Reshaping a minibinder around a proline-centred site

A proline, with a compact ring and no backbone NH to donate, sits in a loop just ahead of a short, greasy helix on a DUF2336 domain-containing protein from Hyphomicrobiales. This protein is our target, and the binder is a 71-residue minibinder that meets it with two helices. All structures and binding changes described here are computed predictions, not observations.

Target sequence: MAGRLPPDDAEMRAVYDGLIAAGVKPEPAPPPAPLVPASISDRQFAQVLALDDVVTKAEALAWAARGELPQTLKDALTEIPEAEGQRFGAEMMLSAATLYERSHPLVPMLGALLGYDAAALDDLWTRGAAL

Starting binder: QGAGLSLEELERRFARAFQNFASFWRKAQREGSLSPEEAEEGVRLYEEFWEAMIAYFAEKRRRRRRKKRRR

Residues numbered above 71 belong to the target, and the rest are the binder's unless stated otherwise. At the start, Phe18, Phe21, Ala22 and Trp25 of the first helix surround that proline, Pro105. On the second helix, Met53 and Phe57 cover Met109 and Ala112, while Lys60 and Arg64 pair with Glu79. Each variant is compared with the parent sequence, the best design up to that point.

Consider R13K, A15N and K60L, which together are predicted to improve binding. Asn15 keeps alanine's contact with Glu84, and its amide adds a hydrogen bond to Gln86. Leu60 gives up lysine's salt bridge and backbone hydrogen bond to Glu79 but still rests against it, while position 13 stays off the interface. The new hydrogen bond may help, although the pose also shifts. This variant becomes the parent sequence.

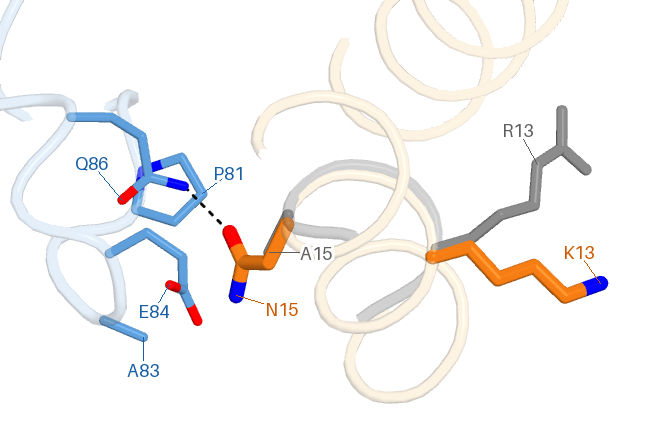
A15N and R13K near the target's Glu84 and Gln86, with old side chains in gray, new ones in orange and target residues in blue. Here and below, any dashes link polar atoms that lie close in one sampled model; the text goes by what most predictions agree on, which may be fewer bonds.

With W50V and I54T, the binder is predicted to hold the target more tightly. Trp50 lay against Pro108, Asp117, Ala118 and Leu121, and Ile54 grazed Ala112, yet neither replacement makes steady contact. Lost contacts do not explain a gain, though removing bulk may let the helix settle better as the pose moves. Both substitutions are kept.

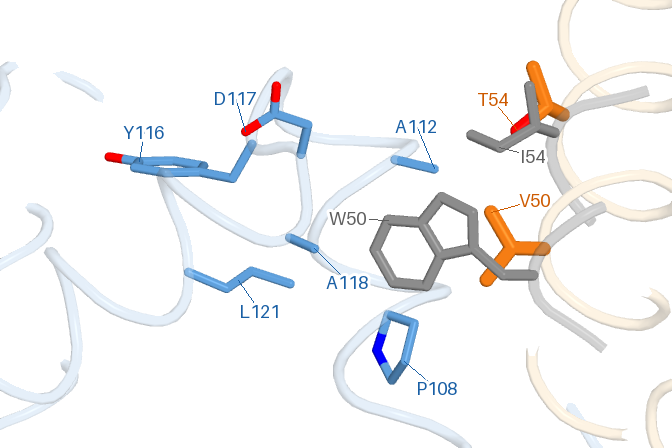
W50V and I54T beside the target's Pro108, Ala112, Asp117, Ala118 and Leu121.

F14I, Y56W and F57L appear, in the model, to impair binding severely. Phe14 and Tyr56 flanked Pro81, and Phe14 and Phe57 shared Met109. The variant has no reliable placement, so its contacts are unknown, but shrinking both phenylalanines could hollow out this hydrophobic cluster. The parent sequence stands.

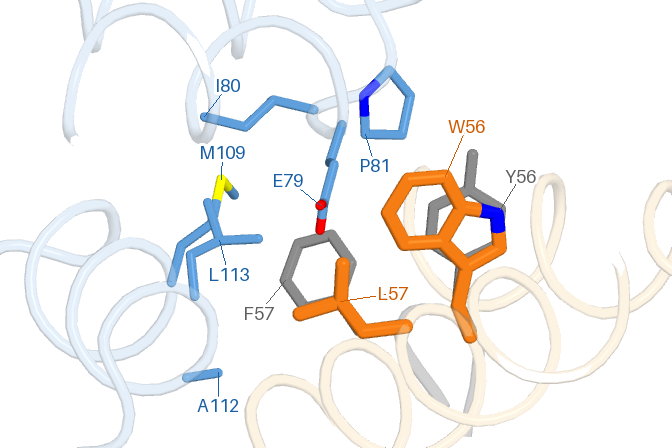
F57L and Y56W laid onto the parent's pose, near the target's Pro81, Met109 and Leu113.

Swapping in W25S, V43K and F57V is expected to leave a far weaker binder, with no dependable pose. Trp25 hydrogen-bonded to Ser103 and lay over His104 and Pro105, a span serine cannot cover. Valine likewise lacks the reach of Phe57, and Lys43 puts a charge where the binder touched the target's Val15. Any of these could be responsible, and none is kept.

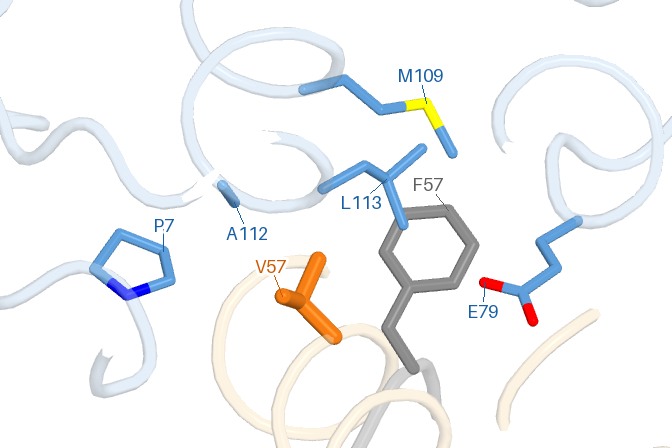
F57V near the target's Glu79, Met109, Ala112 and Leu113.

Compared with the parent sequence, the binder carrying E11F, A22G, L60I and R61S shows a large predicted loss of affinity and cannot be placed with confidence. Glu11, Ala22 and Leu60 touched Pro81, Pro105 and Glu79, respectively. Arg61 formed a salt bridge with Glu79 and a hydrogen bond to the Leu113 backbone. Serine cannot replace that long cation, and glycine may loosen the first helix. The variant is dropped.

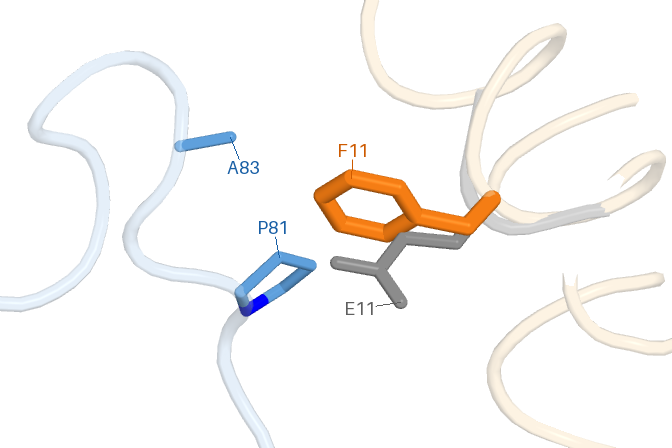
E11F laid onto the parent's pose, beside the target's Pro81 and Ala83.

The expectation is that F18L, Y46F and R61H greatly weaken binding, and no convincing pose emerges. Phe18 spanned Gln86, Pro105, Leu106 and Met109, whereas Tyr46 only brushed Pro108 and Ala118. The smaller leucine and the shorter, mostly neutral histidine are therefore the likelier causes. The parent sequence is unchanged.

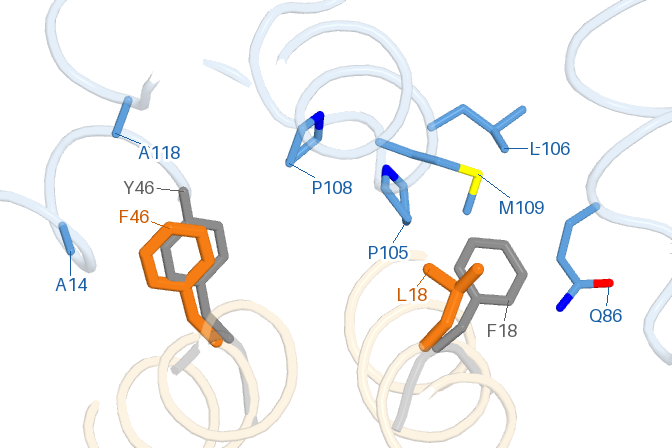
F18L and Y46F laid onto the parent's pose, near the target's Gln86, Pro105, Leu106 and Pro108.

Consider S33I, V43Q, Y46L and R61W, which are computed to worsen binding sharply, leaving the pose uncertain. Ser33 and Val43 met the target's Val24 and Val15 at the periphery, and Tyr46 made only glancing contact. Tryptophan cannot supply the charge Arg61 offered Glu79, a plausible but unisolated cause. These substitutions are discarded.

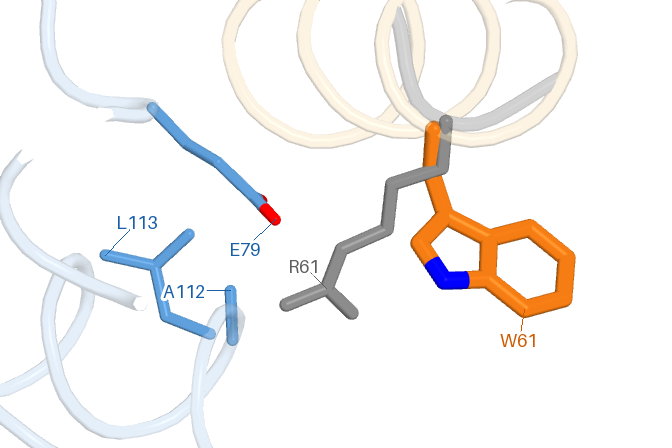
R61W laid onto the parent's pose, near the target's Glu79, Ala112 and Leu113.

With N15D, M53L and L60E, the binder is predicted to bind far less tightly and finds no trustworthy position. Asn15 sat against Glu84 and Leu60 against Glu79, so both new carboxylates risk repulsion. Branched leucine may also fit differently where Met53 covered Pro108, Met109 and Ala112. The parent sequence stays.

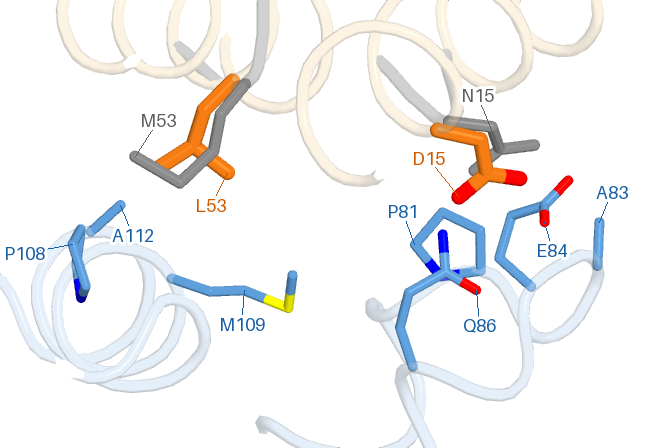
N15D and M53L laid onto the parent's pose, near the target's Glu84, Gln86, Pro108 and Met109.

E11L and L60F appear to impair modelled binding. Leu11 still touches Pro81 and Phe60 still touches Glu79, though the pose shifts. The added hydrophobicity finds no new partner, and the contacts do not explain the loss. Neither is kept.

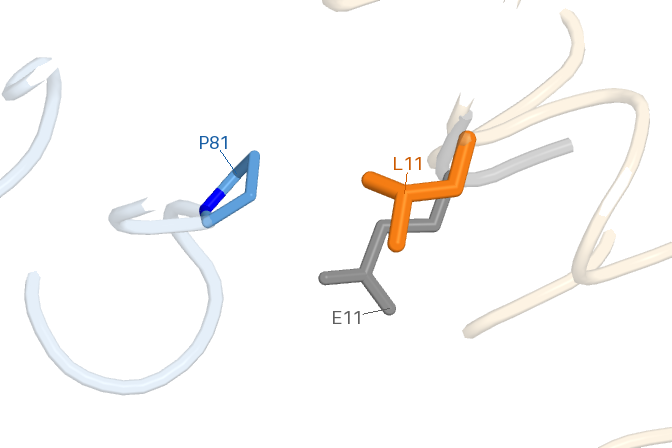
E11L beside the target's Pro81.

Swapping in A39V and F49I leaves a much weaker binder in the prediction. Phe49 bridged Pro105 and Pro108, but isoleucine reaches only Pro108, and Val39 loses alanine's faint touch on the target's Val15. As the pose shifts, Met53 leaves Ala112, while Phe14 gains Gln86 and Tyr46 bonds to Arg102. Losing the ring against Pro105 may be the main cost. The variant is set aside.

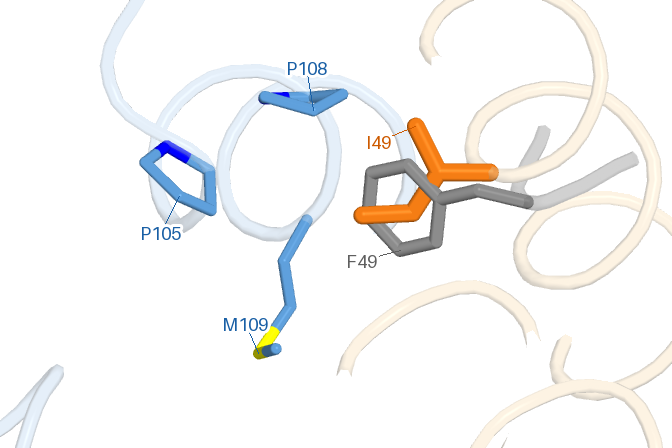
F49I near the target's Pro105, Pro108 and Met109.

Relative to the parent sequence, the binder carrying F21Y and Y56F shows a predicted gain in affinity. Tyr21 keeps its ring on Pro105 and adds a hydrogen bond to the Ser103 backbone, while Phe56 holds Pro81 without a hydroxyl. In the adjusted pose, Phe18 reaches Glu84 and Tyr46 bonds to Arg102. The pair seems to put a hydroxyl where it has a partner, and both substitutions carry forward.

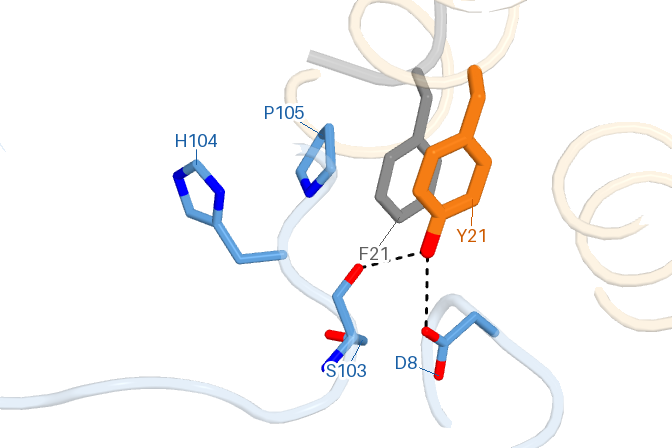
F21Y beside the target's Ser103, His104 and Pro105.

The forecast is that R16E, Q19R, A22M and F49H strengthen binding. Gln19 hardly reached Glu84, but Arg19 forms a salt bridge with it. His49 lets go of Pro108 yet keeps a ring on Pro105 and hydrogen-bonds to its backbone. Met22 also lies on Pro105, position 16 makes no steady contact, and Phe18 loses Met109 as the pose moves. The new polar pairings plausibly drive the gain, and this variant becomes the parent sequence.

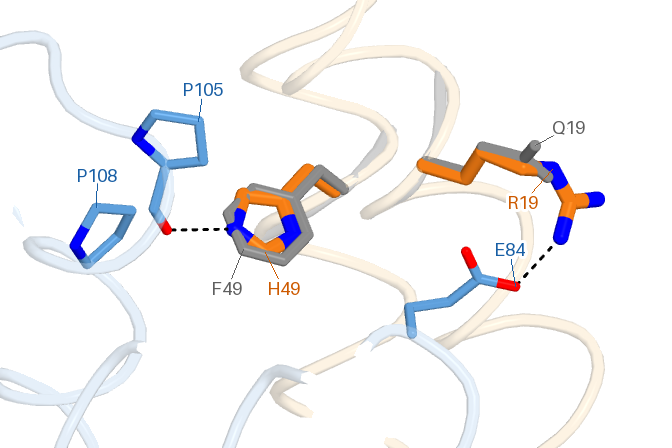
F49H and Q19R near the target's Glu84, Pro105 and Pro108.

Consider M22S and M53A, which are predicted to leave binding about the same. Ser22 still touches Pro105, but Ala53 loses Pro108 and only skims Met109 and Ala112. The binder resettles, with Trp25 leaving Glu101, His49 reaching Pro108 and Arg61 bonding to the Ala112 backbone. These gains may offset the losses. The parent sequence is retained.

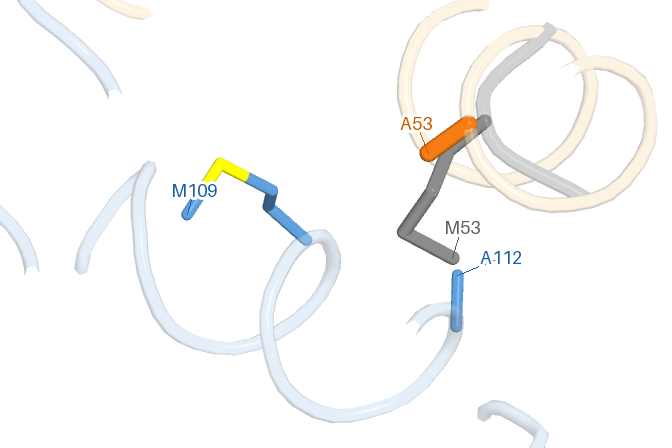
M53A beside the target's Met109 and Ala112.

With S23E and K67R, the binder is expected to bind about as tightly as before. Neither position contacts the target steadily in either form, which fits a neutral result despite a shift in pose. Neither substitution is adopted.

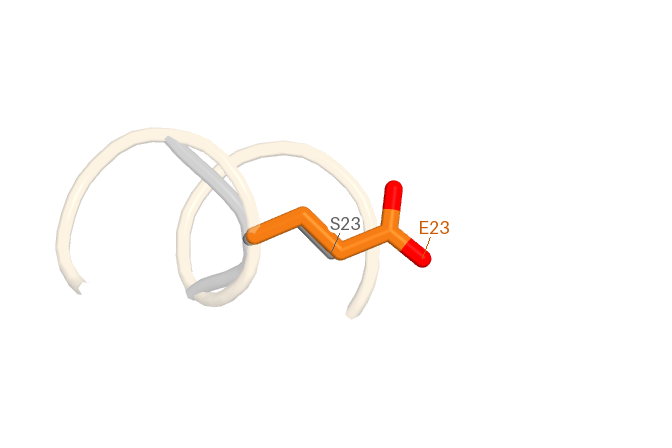
S23E, with no target residue close enough to be drawn.

F18Y, R19I, F57A and R62E are predicted to impair binding heavily. Tyr18 loses Leu106, perhaps because a hydroxyl suits that nonpolar spot poorly, and Ile19 forfeits the salt bridge to Glu84. Ala57 touches Ala112 instead of Glu79, Met109 and Leu113. Position 62 stays clear of the target, but neighbouring Arg61 loses its salt bridge to Glu79. Blame cannot be divided among these changes, and the variant is dropped.

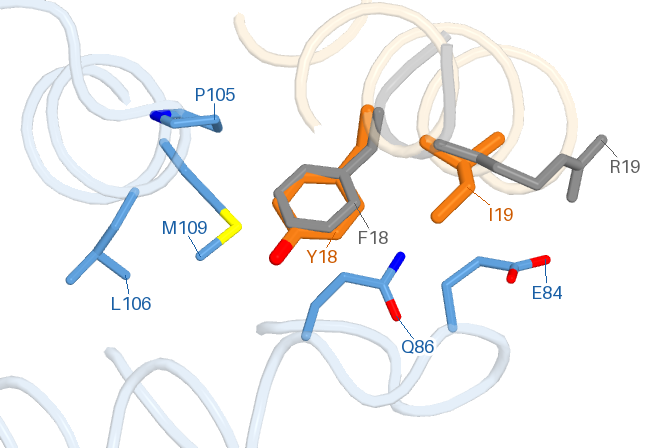
F18Y and R19I near the target's Glu84, Gln86, Pro105 and Leu106.

Swapping in G2Y, E11T and F18N yields a far weaker binder by prediction. Position 2 makes no steady contact and Thr11 keeps Pro81, but Asn18 loses Glu84 and Leu106 and scarcely meets Gln86 and Pro105. In the altered pose, Tyr46 loses Arg102 and His49 no longer rests on Pro105, although Arg61 bonds to the Ala112 backbone. The missing phenyl ring is the likeliest cause. The parent sequence stands.

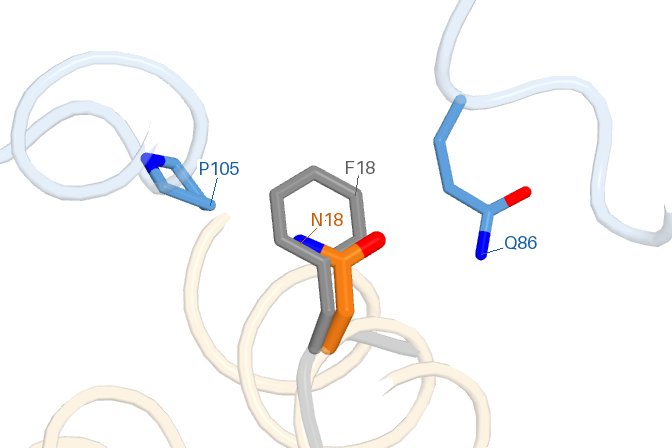
F18N beside the target's Gln86 and Pro105.

Against the parent sequence, the binder carrying G2F, F57K and R65K shows a computed loss of affinity. Positions 2 and 65 stay off the interface. Lys57 gains a salt bridge to Glu79 but abandons Met109 and Leu113 as the pose shifts, suggesting that another ion pair cannot repay lost hydrophobic cover. The variant is not kept.

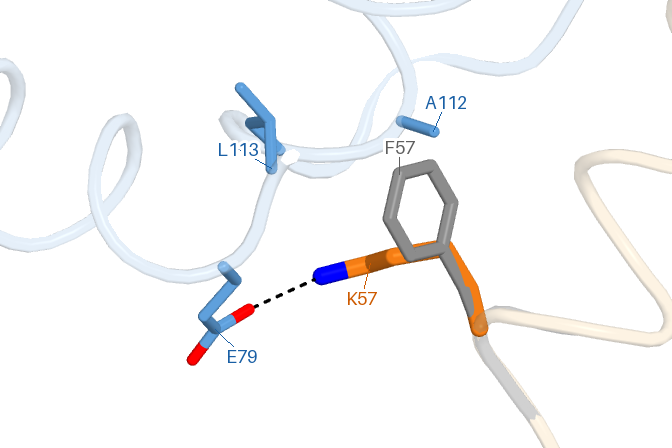
F57K near the target's Glu79, Ala112 and Leu113.

The best design carries R13K, A15N, R16E, Q19R, F21Y, A22M, F49H, W50V, I54T, Y56F and K60L. It is predicted to bind far better than the starting binder, with a confidently modelled interface.

Final binder: QGAGLSLEELERKFNEAFRNYMSFWRKAQREGSLSPEEAEEGVRLYEEHVEAMTAFFAELRRRRRRKKRRR

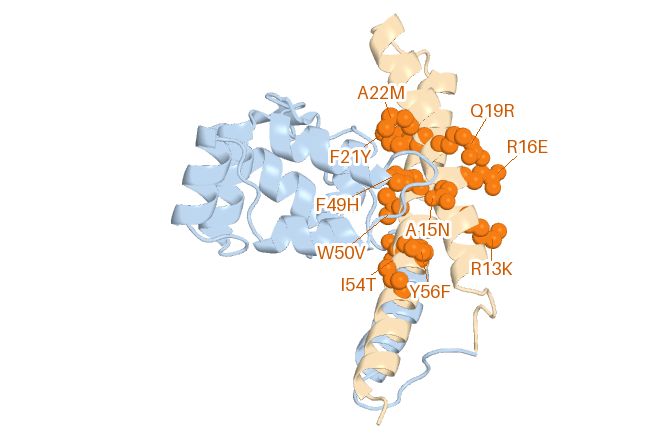
The final complex, with the target in pale blue, the binder in pale orange and side chains that differ from the start as orange spheres.

The predictions favor rings gathered around the target's Pro105: Phe18, Tyr21, Trp25 and His49, with the last three also hydrogen-bonding to Ser103 or the Pro105 backbone. They favor phenylalanines at 14, 56 and 57 to cover Pro81, Met109 and Leu113. At the acidic edges, they favor Arg19 and Asn15 by Glu84 and Gln86, and Arg61 and Arg64 by Glu79, with leucine alongside at 60. Position 50 does well with a small side chain, and 22 and 53 tolerate being trimmed together.

Because substitutions came in groups, each preference is an inference. The changes to avoid appear to be replacing Phe18, Phe57 or Arg61, removing the ring at 25 or 49, and placing acids beside the target's Glu79 and Glu84.